Q: An arginine stands on a strand of the target, where the binder's helix and sheet both reach it. The target is a guanylate cyclase domain-containing protein from Thermomonosporaceae, possibly just one domain of it, and the binder is a 65-residue minibinder.

Target: MLFRPLLAIDIMGYSVRSPRMQFQAQTDLLAAMETAADVAGLDRGRWMQQVSGDGELDVLPGDDDIVTVVGRYAPALERALAETNRRAAPDRRLRVRLALHHGALIMGPETFFGPAGDAPVVVSRLLDARPLRRYLTVHPERNVALIVSKQIFREVVCSGFCALPPTHFHLIRTTIKGVVYQGYIYDPG

Starting binder: MSFFEIAWDLIDEVEARYDDGDWDVVVYQEDGEWVVELYTDDDEEIYYYADPDGEILRVIVSAAR

The predicted pose of the binder on its target:
Amino acid sequence: MLFRPLLAIDIMGYSVRSPRMQFQAQTDLLAAMETAADVAGLDRGRWMQQVSGDGELDVLPGDDDIVTVVGRYAPALERALAETNRRAAPDRRLRVRLALHHGALIMGPETFFGPAGDAPVVVSRLLDARPLRRYLTVHPERNVALIVSKQIFREVVCSGFCALPPTHFHLIRTTIKGVVYQGYIYDPG
Amino acid sequence: MSFFEIAWDLIDEVEARYDDGDWDVVVYQEDGEWVVELYTDDDEEIYYYADPDGEILRVIVSAAR
């Protein structure tokens, strides 16, 4: 049983792109995520990455500074995507939903199918919340829609050490099959 | 009442009025009012507007297209 930061990310509008543009979106995403990690002082090579066609689920090292992960990675990713998109045609523009959680999971060197446990479920449910999907539609100037779990909000955002102020977050609930998931969507204005 | 206490109370009140299926809700402030957006199983969007003290003033339903 491990206690780790989790990061889940999905590409907006992936399935409606042509196969060539799907491949380009994946390539652009990997480059932007690497740039954002470098800018934030994180080593993406140490992440356990479960990559899919439209995104990935990542488990970060336990010794990563969770305040840095929450407070610096998302803004760095926004800047990296803004640079990618500056001269991109509309069908190449890359915009993403990003979810952050910190929780218990099971994985090992042989966990080829990705992490098991409740934490991967929580981060995936938050990533799929309809207010998060709508955020990018309502805010065409933004390239990253960020949601954090209740645990991340309370322990990191509200700690006084996080670069993202608590007053820039909106409370959300998503209820799926009678199970309530709580999170906070970042909206700097 | 704190900002988050009012936000929680509004979500609880809106949820009590909606009693079916899977739903998503977000609460924020806009133009001096609270806004609660509720997303239903039928992809309807229901907007609740409340004054700064959390009293609901009006409800707007956006029908699925």

How do they meet?

A: Every structure and outcome here is a model's prediction, and none is measured. That arginine is the target's Arg173. The binder's first strand pairs with the target strand carrying Leu171, Arg173 and Thr175, and its first helix lies over those side chains. The opposite face of the binder's sheet meets the target's Arg130, Pro131 and Arg134. Substitutions always refer to the binder, and each trial is compared with the template, the best design so far.

Q: The first trial is E15D. The binder's Glu15, in the helix, rests against the target's Arg173 and forms a salt bridge with it. What happens?

A: The predicted effect is negative. Asp15 keeps the salt bridge but loses the packing, and the binder's Tyr39 and Tyr47 lose hydrogen bonds to the target's Arg130 and Arg134, respectively. The shorter acid probably fits less comfortably against the arginine.

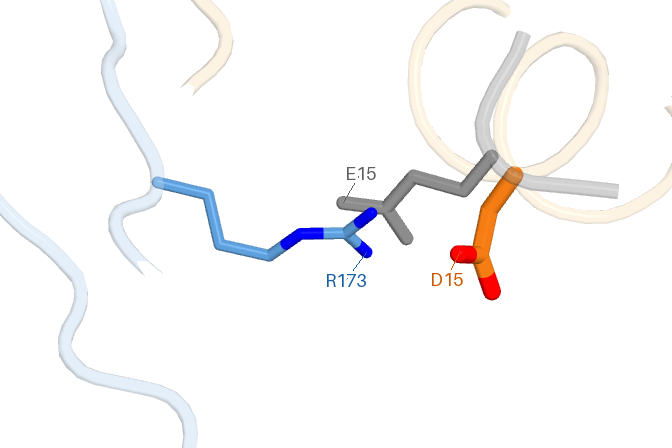
E15D beside the target's Arg173, with the old side chain gray, the new one orange and target residues blue. Here and below, any dashes link polar atoms that lie close in one sampled model; the description keeps to bonds found in a majority of the models.

Q: Val25, in the binder's first strand, lies against the target's Arg173 and pairs with it backbone to backbone. What about V25L?

A: It is predicted to be helpful, and Leu25 enters the template. Both interactions persist. Elsewhere, the binder's Asp22 gains contact with the target's Thr175, while binder Phe4 leaves target Tyr184 and binder Asp12 loses its salt bridge to Arg173. Leucine may fill the space beside the arginine better, though the contacts offer no clear explanation.

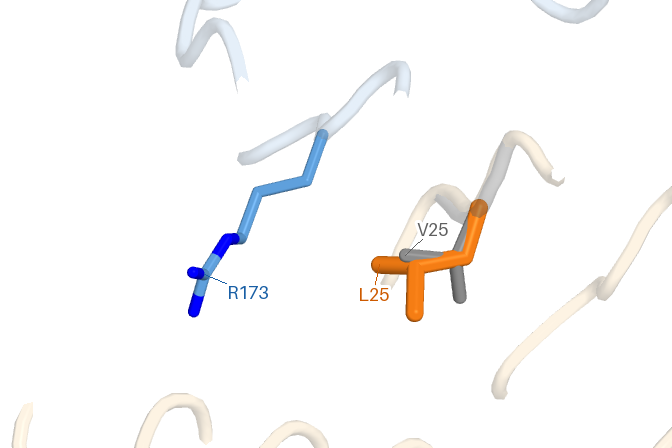
V25L next to the target's Arg173.

Q: The binder's loop residue Asp22 touches the target's Thr175 and Ile176 and hydrogen-bonds to the backbone of Lys177, while its own backbone bonds to the target's Arg130. How does D22S fare?

A: It is expected to reduce affinity sharply. Ser22 retains only the bond to Lys177, and the return of the Asp12 salt bridge does not compensate. Serine is probably too small to brace this loop against the target.

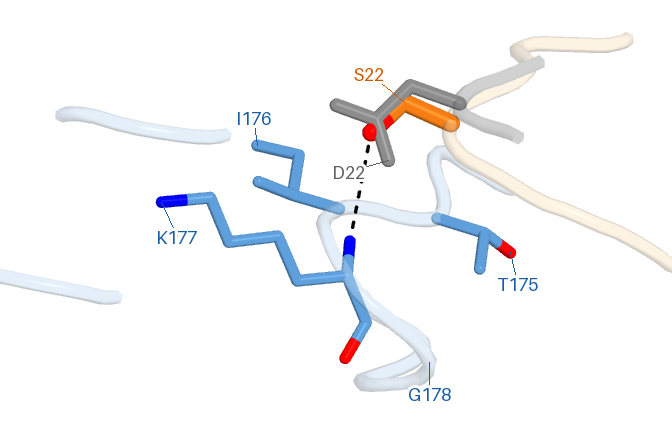
D22S with target residues Thr175, Ile176, Lys177 and Gly178.

Q: And D22G, at that same aspartate between the target's Arg130 and Lys177?

A: This substitution is predicted to diminish binding. Gly22 only grazes the target's Arg130 and Thr175. Without a side chain, it loses the packing and hydrogen bonds, and the loop may become floppier.

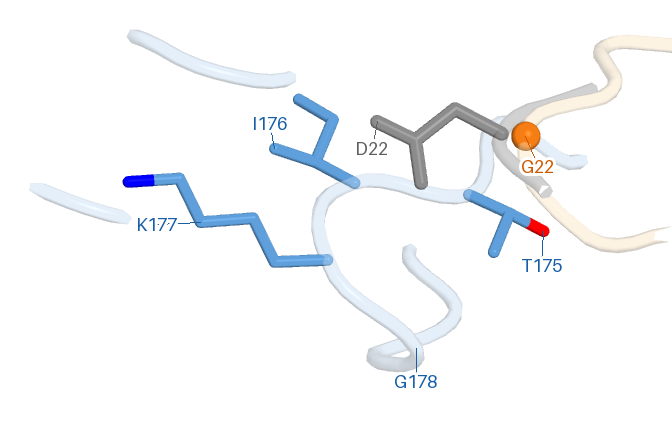
D22G with the target stretch from Thr175 to Gly178.

Q: Glu37, in the binder's second strand, only brushes the target's Arg134. What does E37W do?

A: It is predicted to be harmful. Trp37 does settle against the target's Arg130, Pro131 and Arg134, and Asp22 gains a bond to the backbone of target Gly178. However, the binder's Asp22 and Asp24 lose hydrogen bonds to Arg130, and its Val27 stops packing against target Leu171. The large ring seems to win its contacts by disturbing more useful ones.

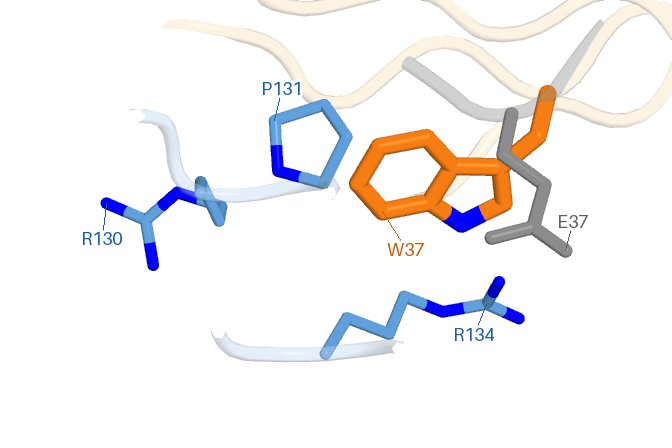
E37W with the target's Arg130, Pro131 and Arg134.

Q: The binder's helical Trp8 covers the target's Leu171, Arg173 and Gln182. What follows from W8L?

A: Binding is predicted to get a boost, so Leu8 joins Leu25 in the template. Leu8 touches only Leu171, but Phe4 returns to the target's Tyr184, Asp12 regains its salt bridge to Arg173, and the binder's Trp23 reaches target Val180. A smaller hydrophobic side chain likely lets its neighbors seat better.

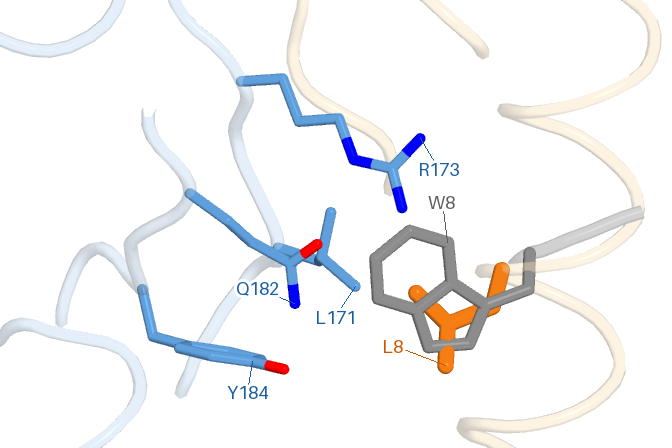
W8L with the target's Leu171, Arg173, Gln182 and Tyr184.

Q: One helical turn along, the binder's Ile11 sits against the target's Leu171 and Arg173. What about I11Y?

A: The predicted effect is strongly negative. The variant has no reliably modelled binding arrangement, so its contacts cannot be described. A plausible cause is that tyrosine is too large for the gap between helix and target.

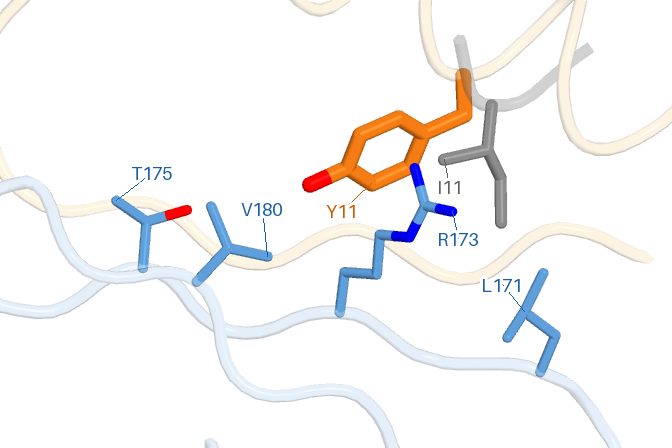
I11Y with the target's Leu171, Arg173, Thr175 and Val180.

Q: D22E lengthens the loop aspartate that contacts the target's Arg130, Thr175, Ile176 and Lys177. How does it compare?

A: A reduction in affinity is expected. Glu22 keeps the packing and the bond to Lys177, but loses the backbone bond to Arg130. The binder's adjacent Trp23 also gives up a hydrogen bond to Thr175 and its contact with Val180. The charge is unchanged, so the extra length probably shifts the loop.

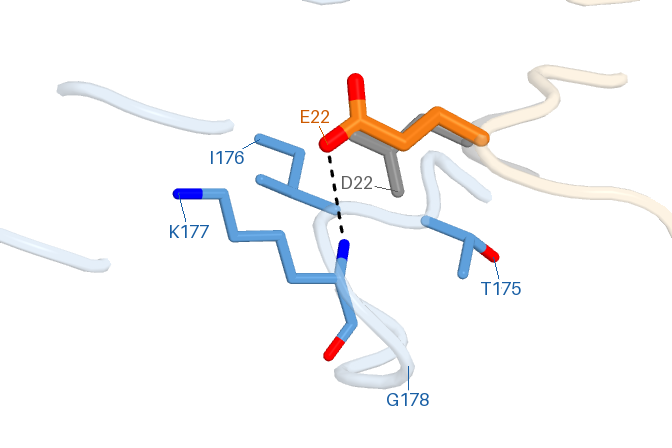
D22E with the target's Thr175, Ile176, Lys177 and Gly178.

Q: D22I puts a hydrophobic residue where Asp22 leans on the target's Thr175 and Ile176 and bonds to Arg130 and Lys177. What is the outcome?

A: It is predicted to be very harmful, and no trustworthy placement of the binder emerges. Isoleucine's side chain cannot hydrogen-bond, and its branching may suit this loop poorly.

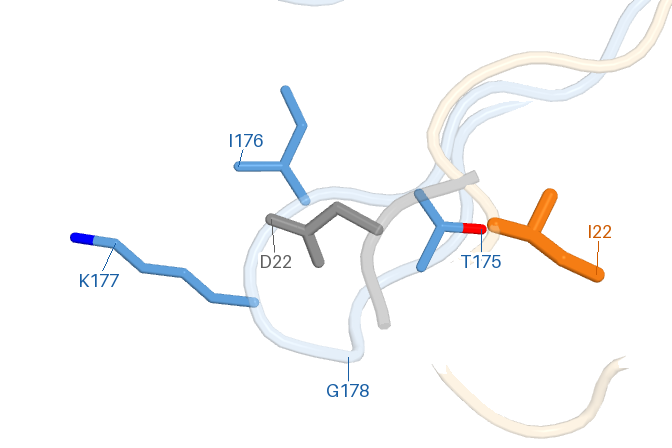
D22I, drawn on the template's pose, with target residues Thr175 to Gly178.

Q: The next trial repeats D22G, now with Leu8 in the template and Asp22 making the same contacts. What happens here?

A: It is predicted to diminish binding greatly, a larger setback than before. Gly22 again just skims the target's Arg130 and Thr175. The lost loop contacts probably account for the harm, but they do not explain why it is larger.

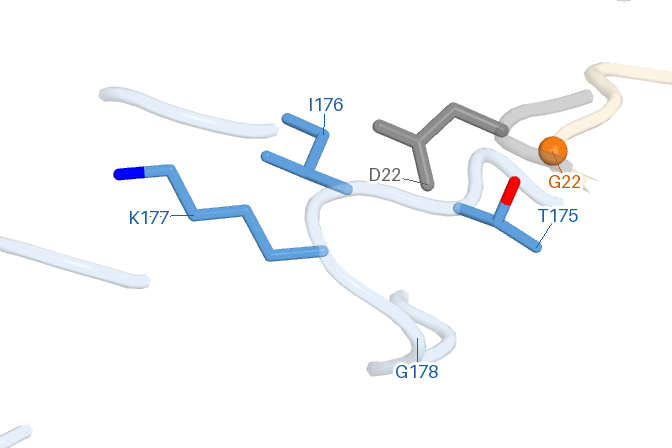
D22G beside the target's Thr175, Ile176, Lys177 and Gly178.

Q: What about I11A, at the helical isoleucine touching the target's Leu171 and Arg173?

A: It is expected to enhance affinity greatly, and Ala11 is carried forward with Leu8 and Leu25. Ala11 contacts only Arg173. The binder's Phe4 trades target Tyr184 for Thr167, and its Asp43 gains a salt bridge to target Arg130. Taken with the tyrosine result, this suggests a cramped spot where a small side chain lets the binder settle. Alanine also favors helix formation.

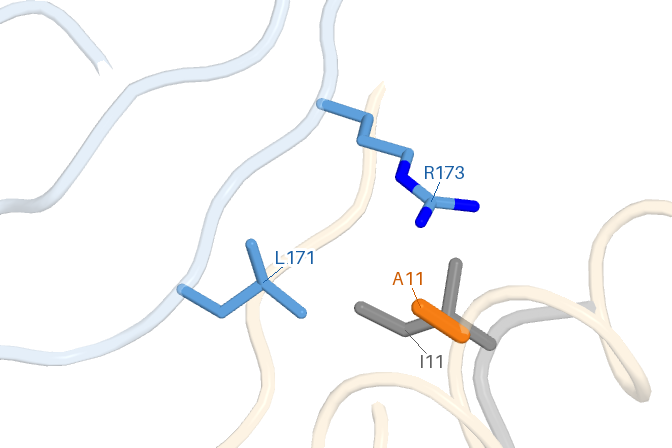
I11A with the target's Leu171 and Arg173.

Q: E37N changes the strand glutamate that lies at the fringe of the target's Arg134. Does it matter?

A: It is predicted to be harmless, with no gain, so the template keeps Glu37. Asn37 makes no lasting target contact, and the binder's Tyr39 loses a hydrogen bond to Arg134. The charge here appears dispensable, whereas tryptophan's bulk was poorly tolerated.

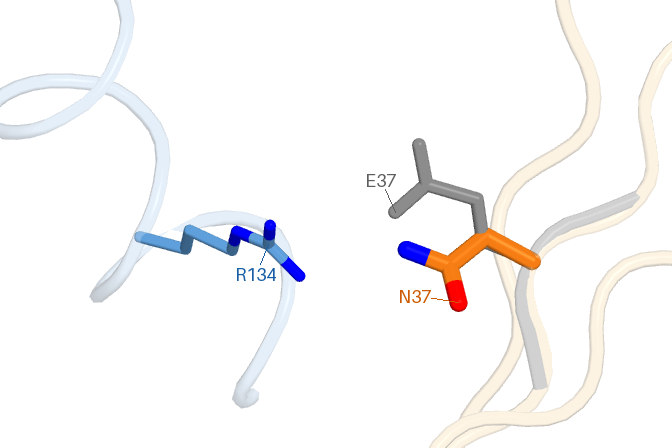
E37N near the target's Arg134.

Q: Phe4, near the start of the binder's helix, nestles against the target's Phe153, Pro166 and Thr167. How does F4H do?

A: The predicted effect is neutral, and Phe4 stays. His4 still touches Phe153 and hydrogen-bonds to the backbone of Pro166. That polar contact may offset the packing it gives up.

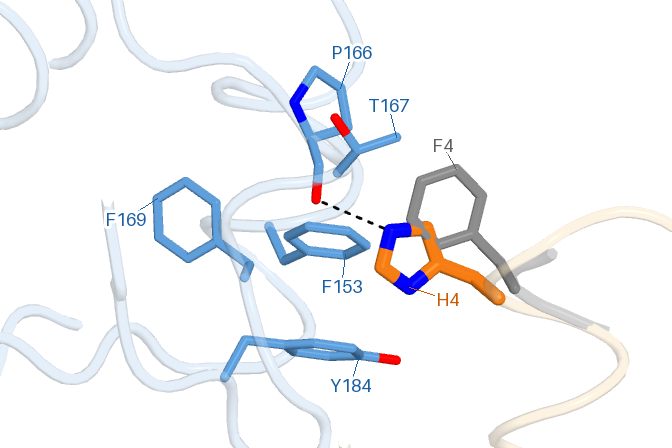
F4H with the target's Phe153, Pro166, Thr167, Phe169 and Tyr184.

Q: Tyr28, in the binder's first strand, rests on the target's His170. What about Y28F?

A: Affinity is expected to stay about the same, so Tyr28 remains. Phe28 meets His170 too, suggesting that the ring supplies the contact and the hydroxyl adds little.

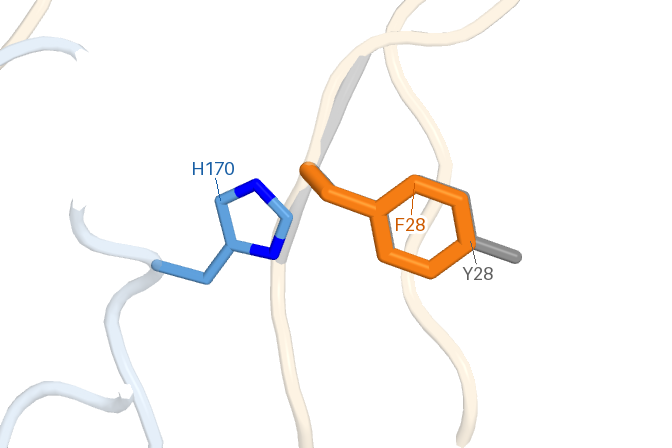
Y28F beside the target's His170.

Q: The binder's helical Phe3 touches the target's Thr167. What does F3T bring?

A: It is predicted neither to boost nor to diminish binding appreciably, and the template is unchanged. Thr3 has no persistent target contact, and Phe4 also leaves Thr167. Packing at this edge seems to contribute little.

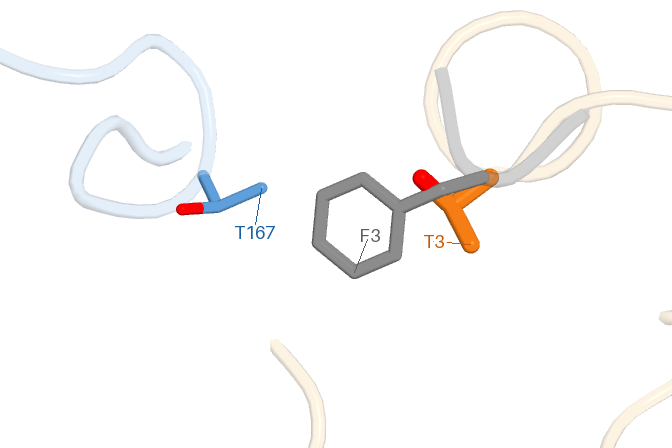
F3T near the target's Thr167.

Q: Asp41, in a binder loop, has no regular contact with the target. What happens with D41E?

A: This substitution is predicted to be harmless but no improvement, and it is not kept. Glu41 just reaches the target's Arg130, probably too loosely to matter.

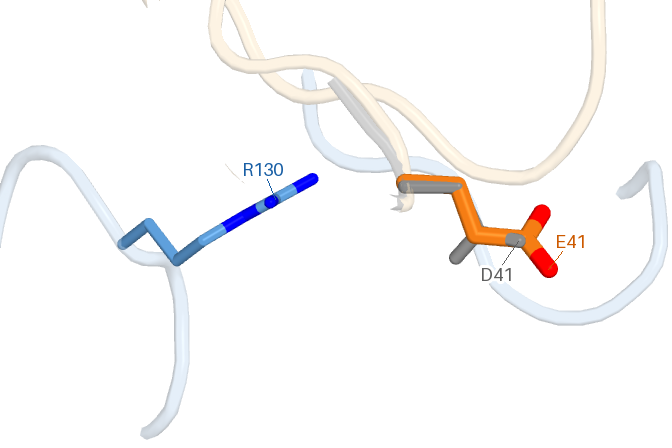
D41E near the target's Arg130.

Q: Which design comes out best overall?

A: The one carrying W8L+I11A+V25L. It is predicted to bind far better than the starting design, and its interface is modelled with confidence.

Final binder: MSFFEIALDLADEVEARYDDGDWDLVVYQEDGEWVVELYTDDDEEIYYYADPDGEILRVIVSAAR

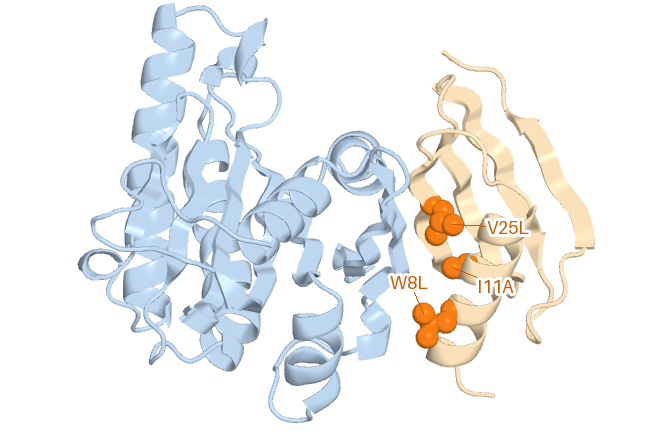
The whole final complex, with the target pale blue, the binder pale orange and the side chains that differ from the start as orange spheres.

Q: What does this target want from a binder?

A: The predictions favor a strand whose backbone pairs with the target's, through binder Trp23, Leu25 and Val27 opposite Thr175, Arg173 and Leu171. At position 25, leucine is preferred to valine. The helix above does best with modest hydrophobic side chains, leucine at 8 and alanine at 11, while Asp12 and Glu15 form salt bridges to Arg173. Position 15 prefers the longer acid.

The binder's loop needs aspartate at 22, which is favored over serine, glycine, glutamate and isoleucine. Across the sheet, binder Asp24 and Asp43 pair with the target's Arg130, Glu45 pairs with Arg134, and Tyr39 lies against both arginines and Pro131, although no trial tests those positions.

The edges are more forgiving: binder positions 3, 4, 28 and 41 each accept the alternative tried, and 37 accepts asparagine. The predictions argue against replacing Asp22 and against bulky rings at 8, 11 or 37, even where a ring would touch more of the target.